The starting design was an 88-residue helical minibinder that lay against its target, a SnoaL-like domain-containing protein, mainly through its second helix. All structures and binding outcomes described here were computed predictions, not measurements.

Target sequence: MNHSFLSGIDLLLAYEEIRMVKSRYCRLIDTKQWEALKDVFAPDAVADFSTEGNPIPVLEGRDTIVKVFEDLVDPAVTVHQVHSADIELISPIEARVLSPMEDYVTFPEGSEHKSFHGYGYYHETFVQLDGRWYIKHTRLERLRLDIL

Starting binder sequence: GPLVTDEERQEVIRAGRVVLRKMRQILEESGPRLPPETVDRLELEAFILAPVLTYFRKNPDITVEVAADVRAKLAELRQLIADVEAAN

Modelled complex:
């Protein structure tokens, strides 16, 4: 009885778990918890931050992704926010996720990197491994970038 | 893919720093006299280049393909700089 009644709830819980993983992604970056951040990614995750004209390569593997994030972001005060995700399950263990996002990145005075406010969408694939959801592929589409 | 040598990686970093410095110098010294679209282009290109150079400095495993892509970008930016300087 309870299991058949809860089957639709399992779908909603999957959606909420996926949204919570992305929320955790934002918080862990902003709080510089780099080791913990690895746990939001699948081991073989891919991050694509090739925006217009940017020759930084597609990053392969969660350890590489998090190292590059740390190398670039650790000196900054950051706020990453995502908003309600549009989620489509394409199989029991794979989802396409589209998240509106904005980020505010403030580098110290004198930094070679410029501070900015950015707006756009994360285009992501999530996969379920051993009953938990992880980011498998993430790509940031920037629609607006205010360089400060 | 095959990796560049450390010497090749450092050469790209040094070349990139020269280009970044020139673009920022133009913006600082000549920005008010430049067309707005030229200022916008230089600001965006400098914004993109700085983290690329950090990536090269912090990552010893740069592939030949990535280094080639960055070298091509630097050549494009040198041409942009030359065009801006010739017009002013």
């Amino acid at each position: 009885m309870n299991h058949s009644f809860l089957s639709g709830i399992d779908l909603l819980l999957a959606y909420e778990e996926i949204r919570m993983v992305k929320s955790r992604y934002c918080r862990l970056i902003d709080t510089k918890q780099w080791e913990a951040l690895k746990d939001v990614f699948a081991p073989d995750a891919v991050a694509d931050f090739s925006t217009e004209g940017n020759p930084i390569p597609v990053l392969e593997g969660r350890d590489t992704i998090v190292k590059v994030f740390e190398d670039l972001v650790d000196p900054a005060v950051t706020v990453h926010q995502v908003h309600s995700a549009d989620i489509e399950l394409i199989s029991p263990i794979e989802a396409r996720v589209l998240s509106p996002m904005e980020d505010y990145v403030t580098f110290p005075e004198g930094s070679e990197h410029k501070s900015f406010h950015g707006y756009g969408y994360y285009h992501e694939t999530f996969v379920q491994l051993d009953g938990r959801w992880y980011i498998k592929h993430t790509r940031l589409e920037r629609l607006r970038l205010d360089i400060l | 893919g095959p990796l560049v040598t450390d010497e090749e990686r450092q050469e790209v970093i040094r070349a990139g720093r020269v280009v970044l410095r020139k673009m920022r110098q133009i913006l600082e010294e000549s920005g008010p006299r430049l067309p707005p679209e030229t200022v916008d282009r230089l600001e965006l290109e400098a914004f993109i280049l700085a983290p690329v150079l950090t990536y090269f400095r912090k990552n010893p495993d740069i592939t030949v393909e990535v280094a080639a892509d960055v070298r091509a970008k630097l050549a494009e930016l040198r041409q942009l700089i030359a065009d801006v300087e010739a017009a002013n």

Along helix 2, binder F47 rested on target strand residues F116, L145 and I147, while binder I48, V52 and Y55 followed the target loop from N54 to P57. Binder A50 and T54 met target H113, and binder T54, Y55 and K58 reached a target helix. Target E112 formed a salt bridge with binder R57 and a backbone hydrogen bond with binder R24. From helix 3, binder V66 and V70 covered target P57 and P55, respectively. Each variant was made from, and compared with, the best design so far, called the reference.

Binding with F47W was predicted to improve. The tryptophan kept the phenylalanine's contacts and also reached target R142, while binder Y55 gained contact with target I56. The larger ring probably covered the strand surface more fully, and the edit was carried forward.

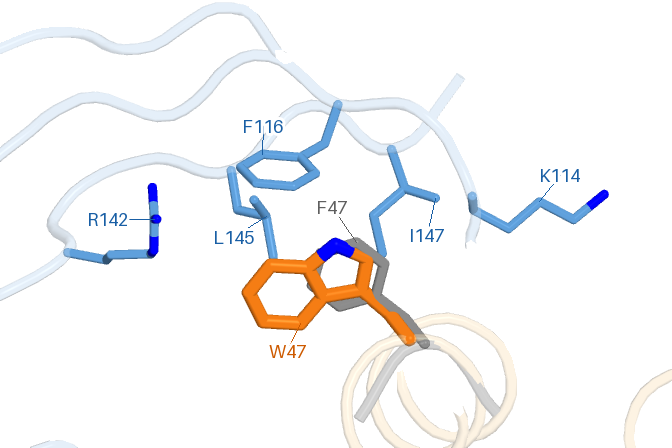
F47W beside target F116, R142, L145 and I147, with the old side chain gray, the new one orange and target residues blue. Only one of the repeated predictions is pictured each time, with dashes for its possible hydrogen bonds; the text follows the consensus of the predictions, so the two can differ.

When K58R+N59S was made, the binder was predicted to bind far worse, and no reliable complex emerged. Binder K58 had leaned on target D71 and hydrogen-bonded through its backbone to target K67, which binder loop residue N59 only grazed. Neither edit could be blamed individually, and both were dropped.

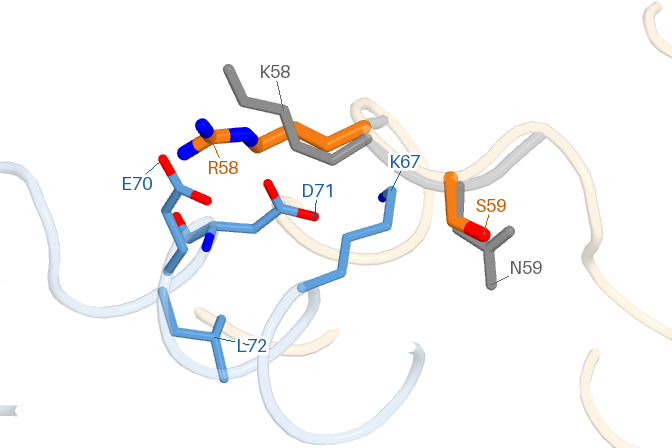
K58R+N59S overlaid on the reference pose, near target K67 and D71.

In helix 2, E43K greatly decreased predicted affinity and was rejected. The glutamate had scarcely met target I147, yet the variant could not be placed with confidence. Direct contacts did not explain the cost of this charge reversal.

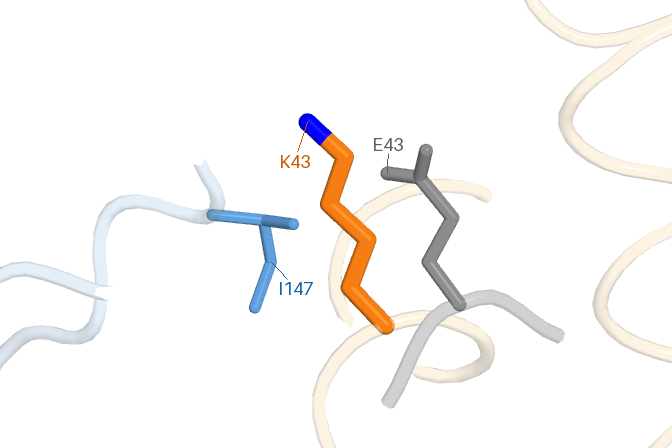
E43K beside target I147.

Relative to the reference, V66L made the modelled interaction neither clearly stronger nor weaker. The longer side chain reached target P55 as well as P57, but binder Y55 lost target I56, perhaps offsetting the gain. Valine stayed.

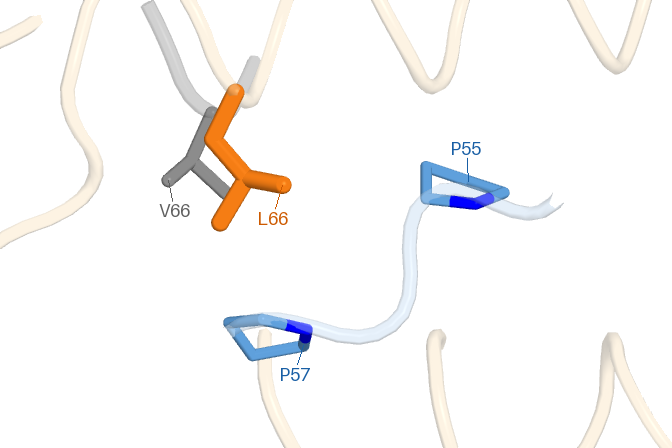
V66L beside target P55 and P57.

For T54Y+V66F, the predicted consequence was a large loss of binding, with no dependable pose. Binder T54 had fitted against target L72 and hydrogen-bonded to target H113, while binder V66 had covered target P57. An aromatic ring may have crowded either site, but the effects were not separated, and the pair was discarded.

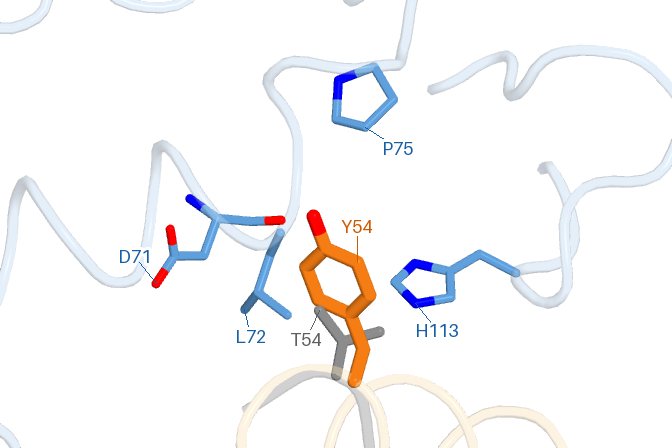
T54Y overlaid on the reference pose, near target D71, L72 and H113.

Predicted binding with V70L+K73E roughly held. These helix 3 positions gave up their packing on target P55 and a marginal touch of target G53, and binder I48 lost target N54. Those contacts therefore seemed dispensable here, but the reference stood.

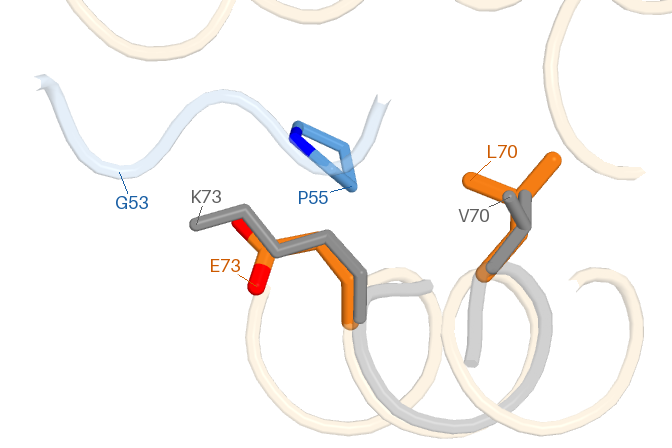
V70L+K73E near target G53 and P55.

With L20R in helix 1, the binder was expected to bind far worse, and its placement became uncertain. The leucine, which was retained, had only brushed target E112. A positive charge near that glutamate might have seemed attractive, and the contacts left the loss unexplained.

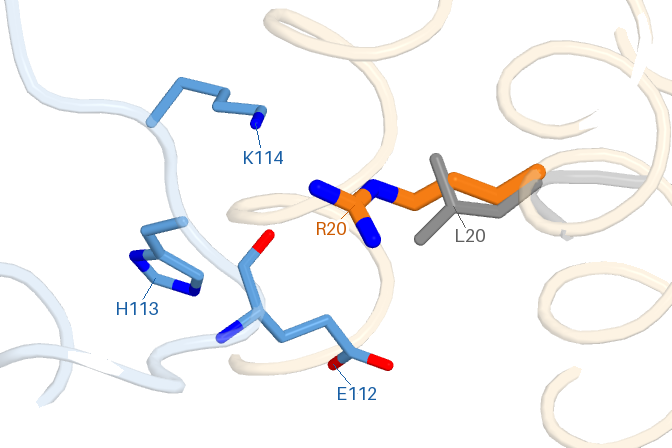
L20R overlaid on the reference pose, near target E112, H113 and K114.

E43V sharply lowered computed affinity, gave no trustworthy complex and was set aside. A hydrophobic residue near target I147 thus fared as poorly as lysine. Both edits removed a negative charge, which may have mattered in a way the contacts did not reveal.

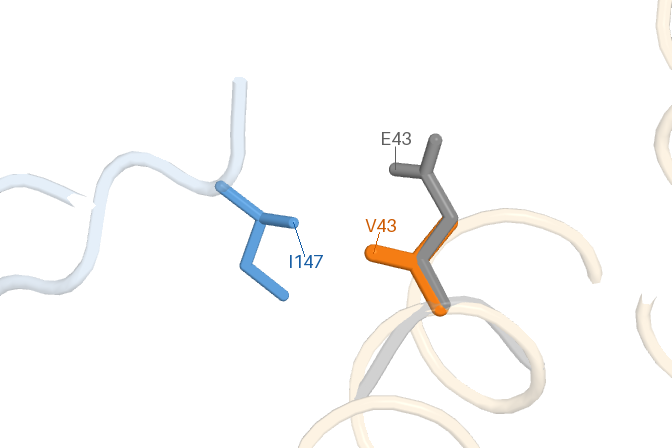
E43V overlaid on the reference pose, near target I147.

Compared with the reference, E37D left the predicted interaction about as strong. Neither acid made a lasting target contact from this helix 2 position, consistent with a neutral edit. It was not adopted.

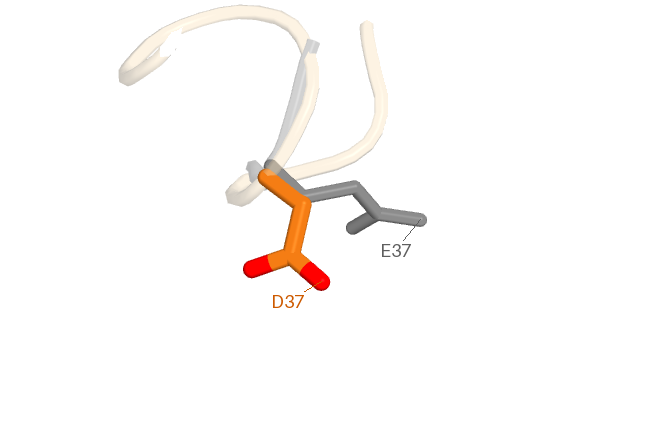
E37D, with no target residue close enough to be drawn.

P51F brought a predicted gain in binding. The helix 2 proline had only skimmed target I56, L72 and H113, whereas phenylalanine settled against target L72, F107, H113 and F116. Binder A50 gained a backbone hydrogen bond to target H113, although binder V52 lost target I56. The ring probably filled a largely aromatic hollow, and removing proline may also have steadied the helix. The edit joined F47W in the reference.

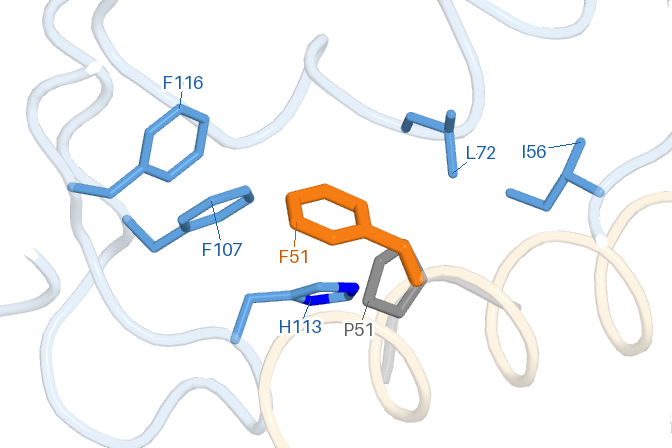
P51F among target I56, L72, F107, H113 and F116.

Binding with V66L, now on this new reference, was predicted to worsen. Leucine contacted only target P57, as valine had. Despite new contacts elsewhere, binder W47 lost target I147, binder F51 exchanged target F107 for target F49, and binder A50 lost its hydrogen bond. A previously neutral edit thus appeared to disturb the revised fit, and it was rejected.

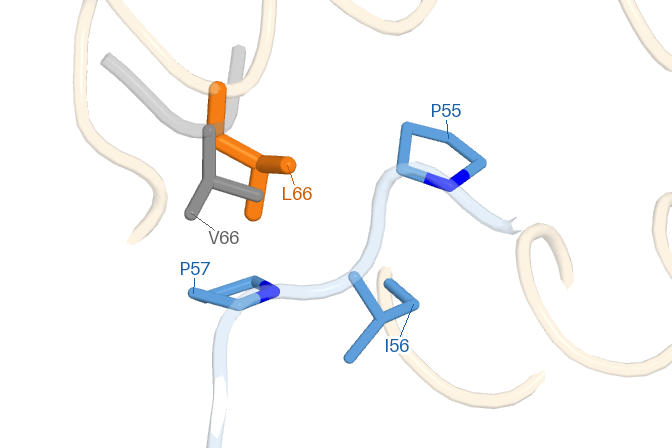
V66L beside target P55, I56 and P57.

When R17V+L44Y was made, the binder was predicted to bind better. Position 17, in helix 1, remained at the fringe of target E112. In helix 2, leucine had hardly reached target L145 and I147, but tyrosine lay against L145 and hydrogen-bonded to the backbone of target E52. Binder A50 also gained contact with target E112. Tyrosine's length and hydroxyl offered a plausible explanation, although neither edit was tested alone. Both were kept.

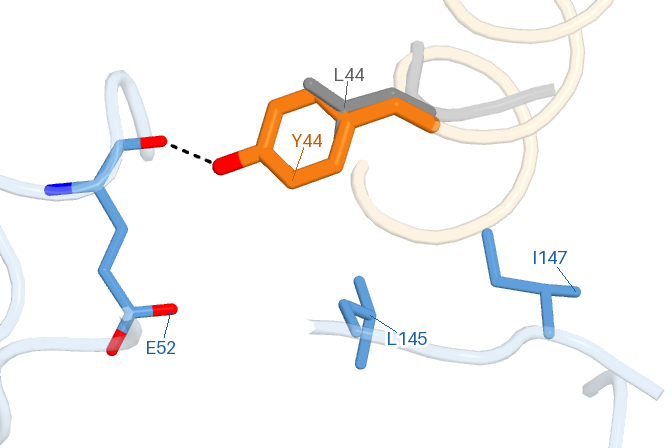
L44Y beside target E52, L145 and I147.

I48H decreased modelled affinity and was dropped. Histidine preserved the packing on target N54, added a hydrogen bond to it and reached target P55. However, binder W47 lost target R142 and binder Y55 lost target I56, suggesting that the local gains came at the expense of the wider fit.

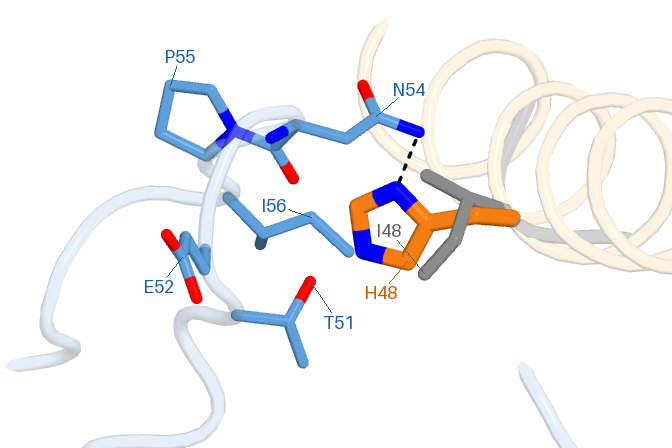
I48H beside target N54, P55 and I56.

Relative to the reference, R57W made the predicted interaction far weaker, leaving no well-defined pose. Tryptophan could not replace the arginine's salt bridge to target E112, a likely cause of the loss. Arginine was retained.

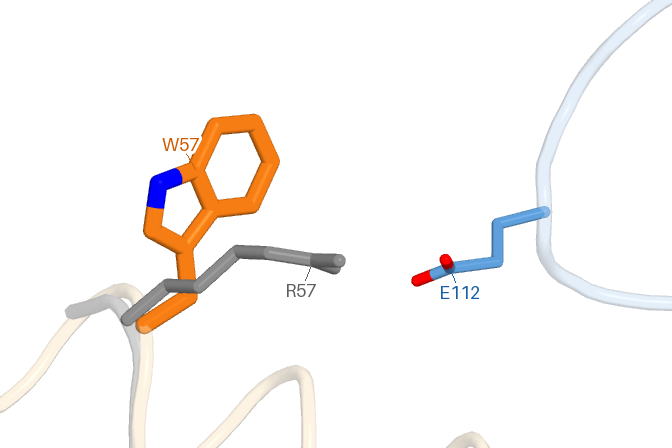
R57W overlaid on the reference pose, near target E112.

V70S made no appreciable difference to predicted binding and was not adopted. Serine still lay against target P55, suggesting that this helix 3 position did not require a hydrophobic side chain.

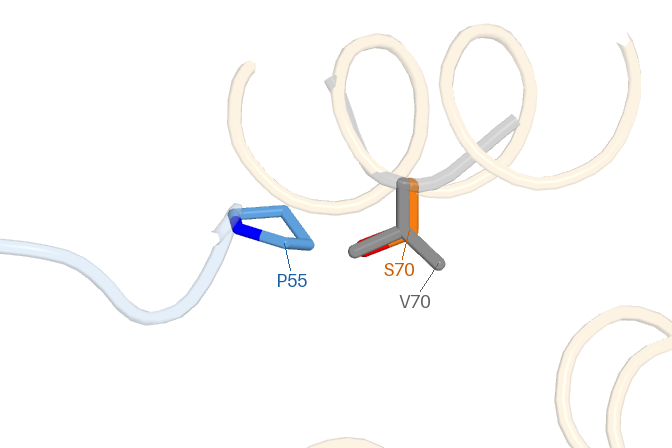
V70S beside target P55.

Predicted binding with R57L worsened greatly, and no convincing complex formed. Since leucine and the bulkier tryptophan fared alike, the missing salt bridge to target E112 was a better explanation than size. The reference was unchanged.

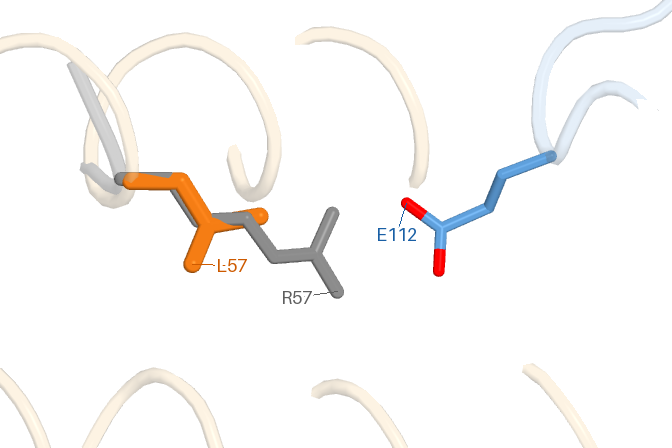
R57L overlaid on the reference pose, near target E112.

With F51K, the binder was expected to bind far worse and could not be reliably positioned. The edit removed the ring seated among target L72, F107, H113 and F116, where burying a charge would probably be costly. Phenylalanine stayed.

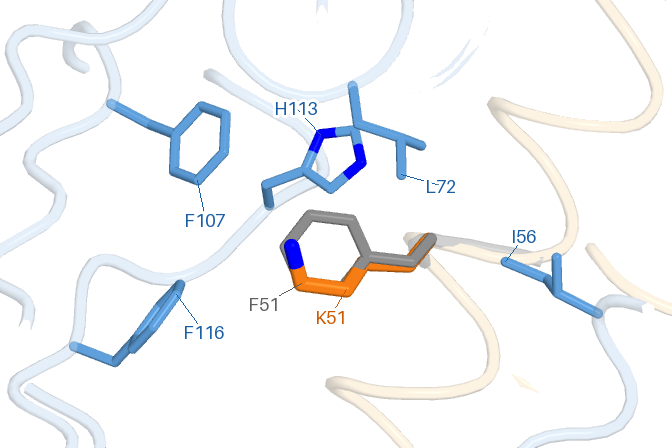
F51K overlaid on the reference pose, among target L72, F107, H113 and F116.

W47Y did not appreciably alter computed affinity. Tyrosine kept target F116 and L145, lost target I147, and hydrogen-bonded to target R142 instead of packing against it. Elsewhere, binder E43 and K73 gained packing while binder Y44 and A50 lost some. These exchanges apparently balanced, and tryptophan remained.

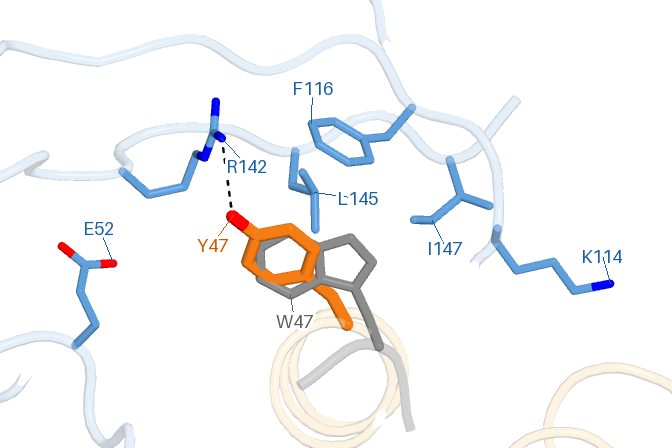
W47Y beside target F116, R142, L145 and I147.

The best design overall carried R17V+L44Y+F47W+P51F. It was predicted to bind far better than the starting design, through a confidently modelled interface.

Final binder sequence: GPLVTDEERQEVIRAGVVVLRKMRQILEESGPRLPPETVDRLEYEAWILAFVLTYFRKNPDITVEVAADVRAKLAELRQLIADVEAAN

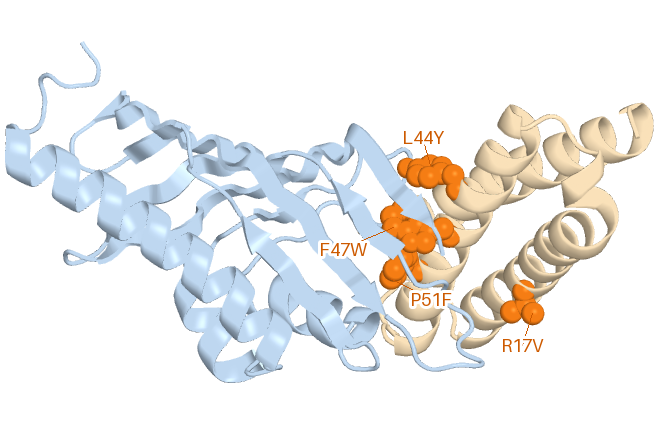
The final complex, with the target pale blue, the binder pale orange and the side chains changed by R17V+L44Y+F47W+P51F as orange spheres.

Taken together, the predictions favored a binder whose second helix presented aromatic side chains to the target's hydrophobic surfaces. Binder position 47 suited tryptophan or tyrosine, both able to reach target R142 while covering F116 and L145, and position 51 suited phenylalanine, seated among target L72, F107, H113 and F116. Tyrosine at binder position 44, bonded to the backbone of target E52, was favored together with V17. Binder R57 appeared essential as the charged partner of target E112, and binder E43 and L20 were worth preserving despite their modest contacts.

The predictions disfavored lysine at binder position 51, hydrophobic replacements for R57, histidine at 48 and, once F51 was present, leucine at 66. They also argued against T54Y+V66F and K58R+N59S, although only as pairs. Binder positions 37, 70 and 73 tolerated the edits tried, but offered no predicted gain.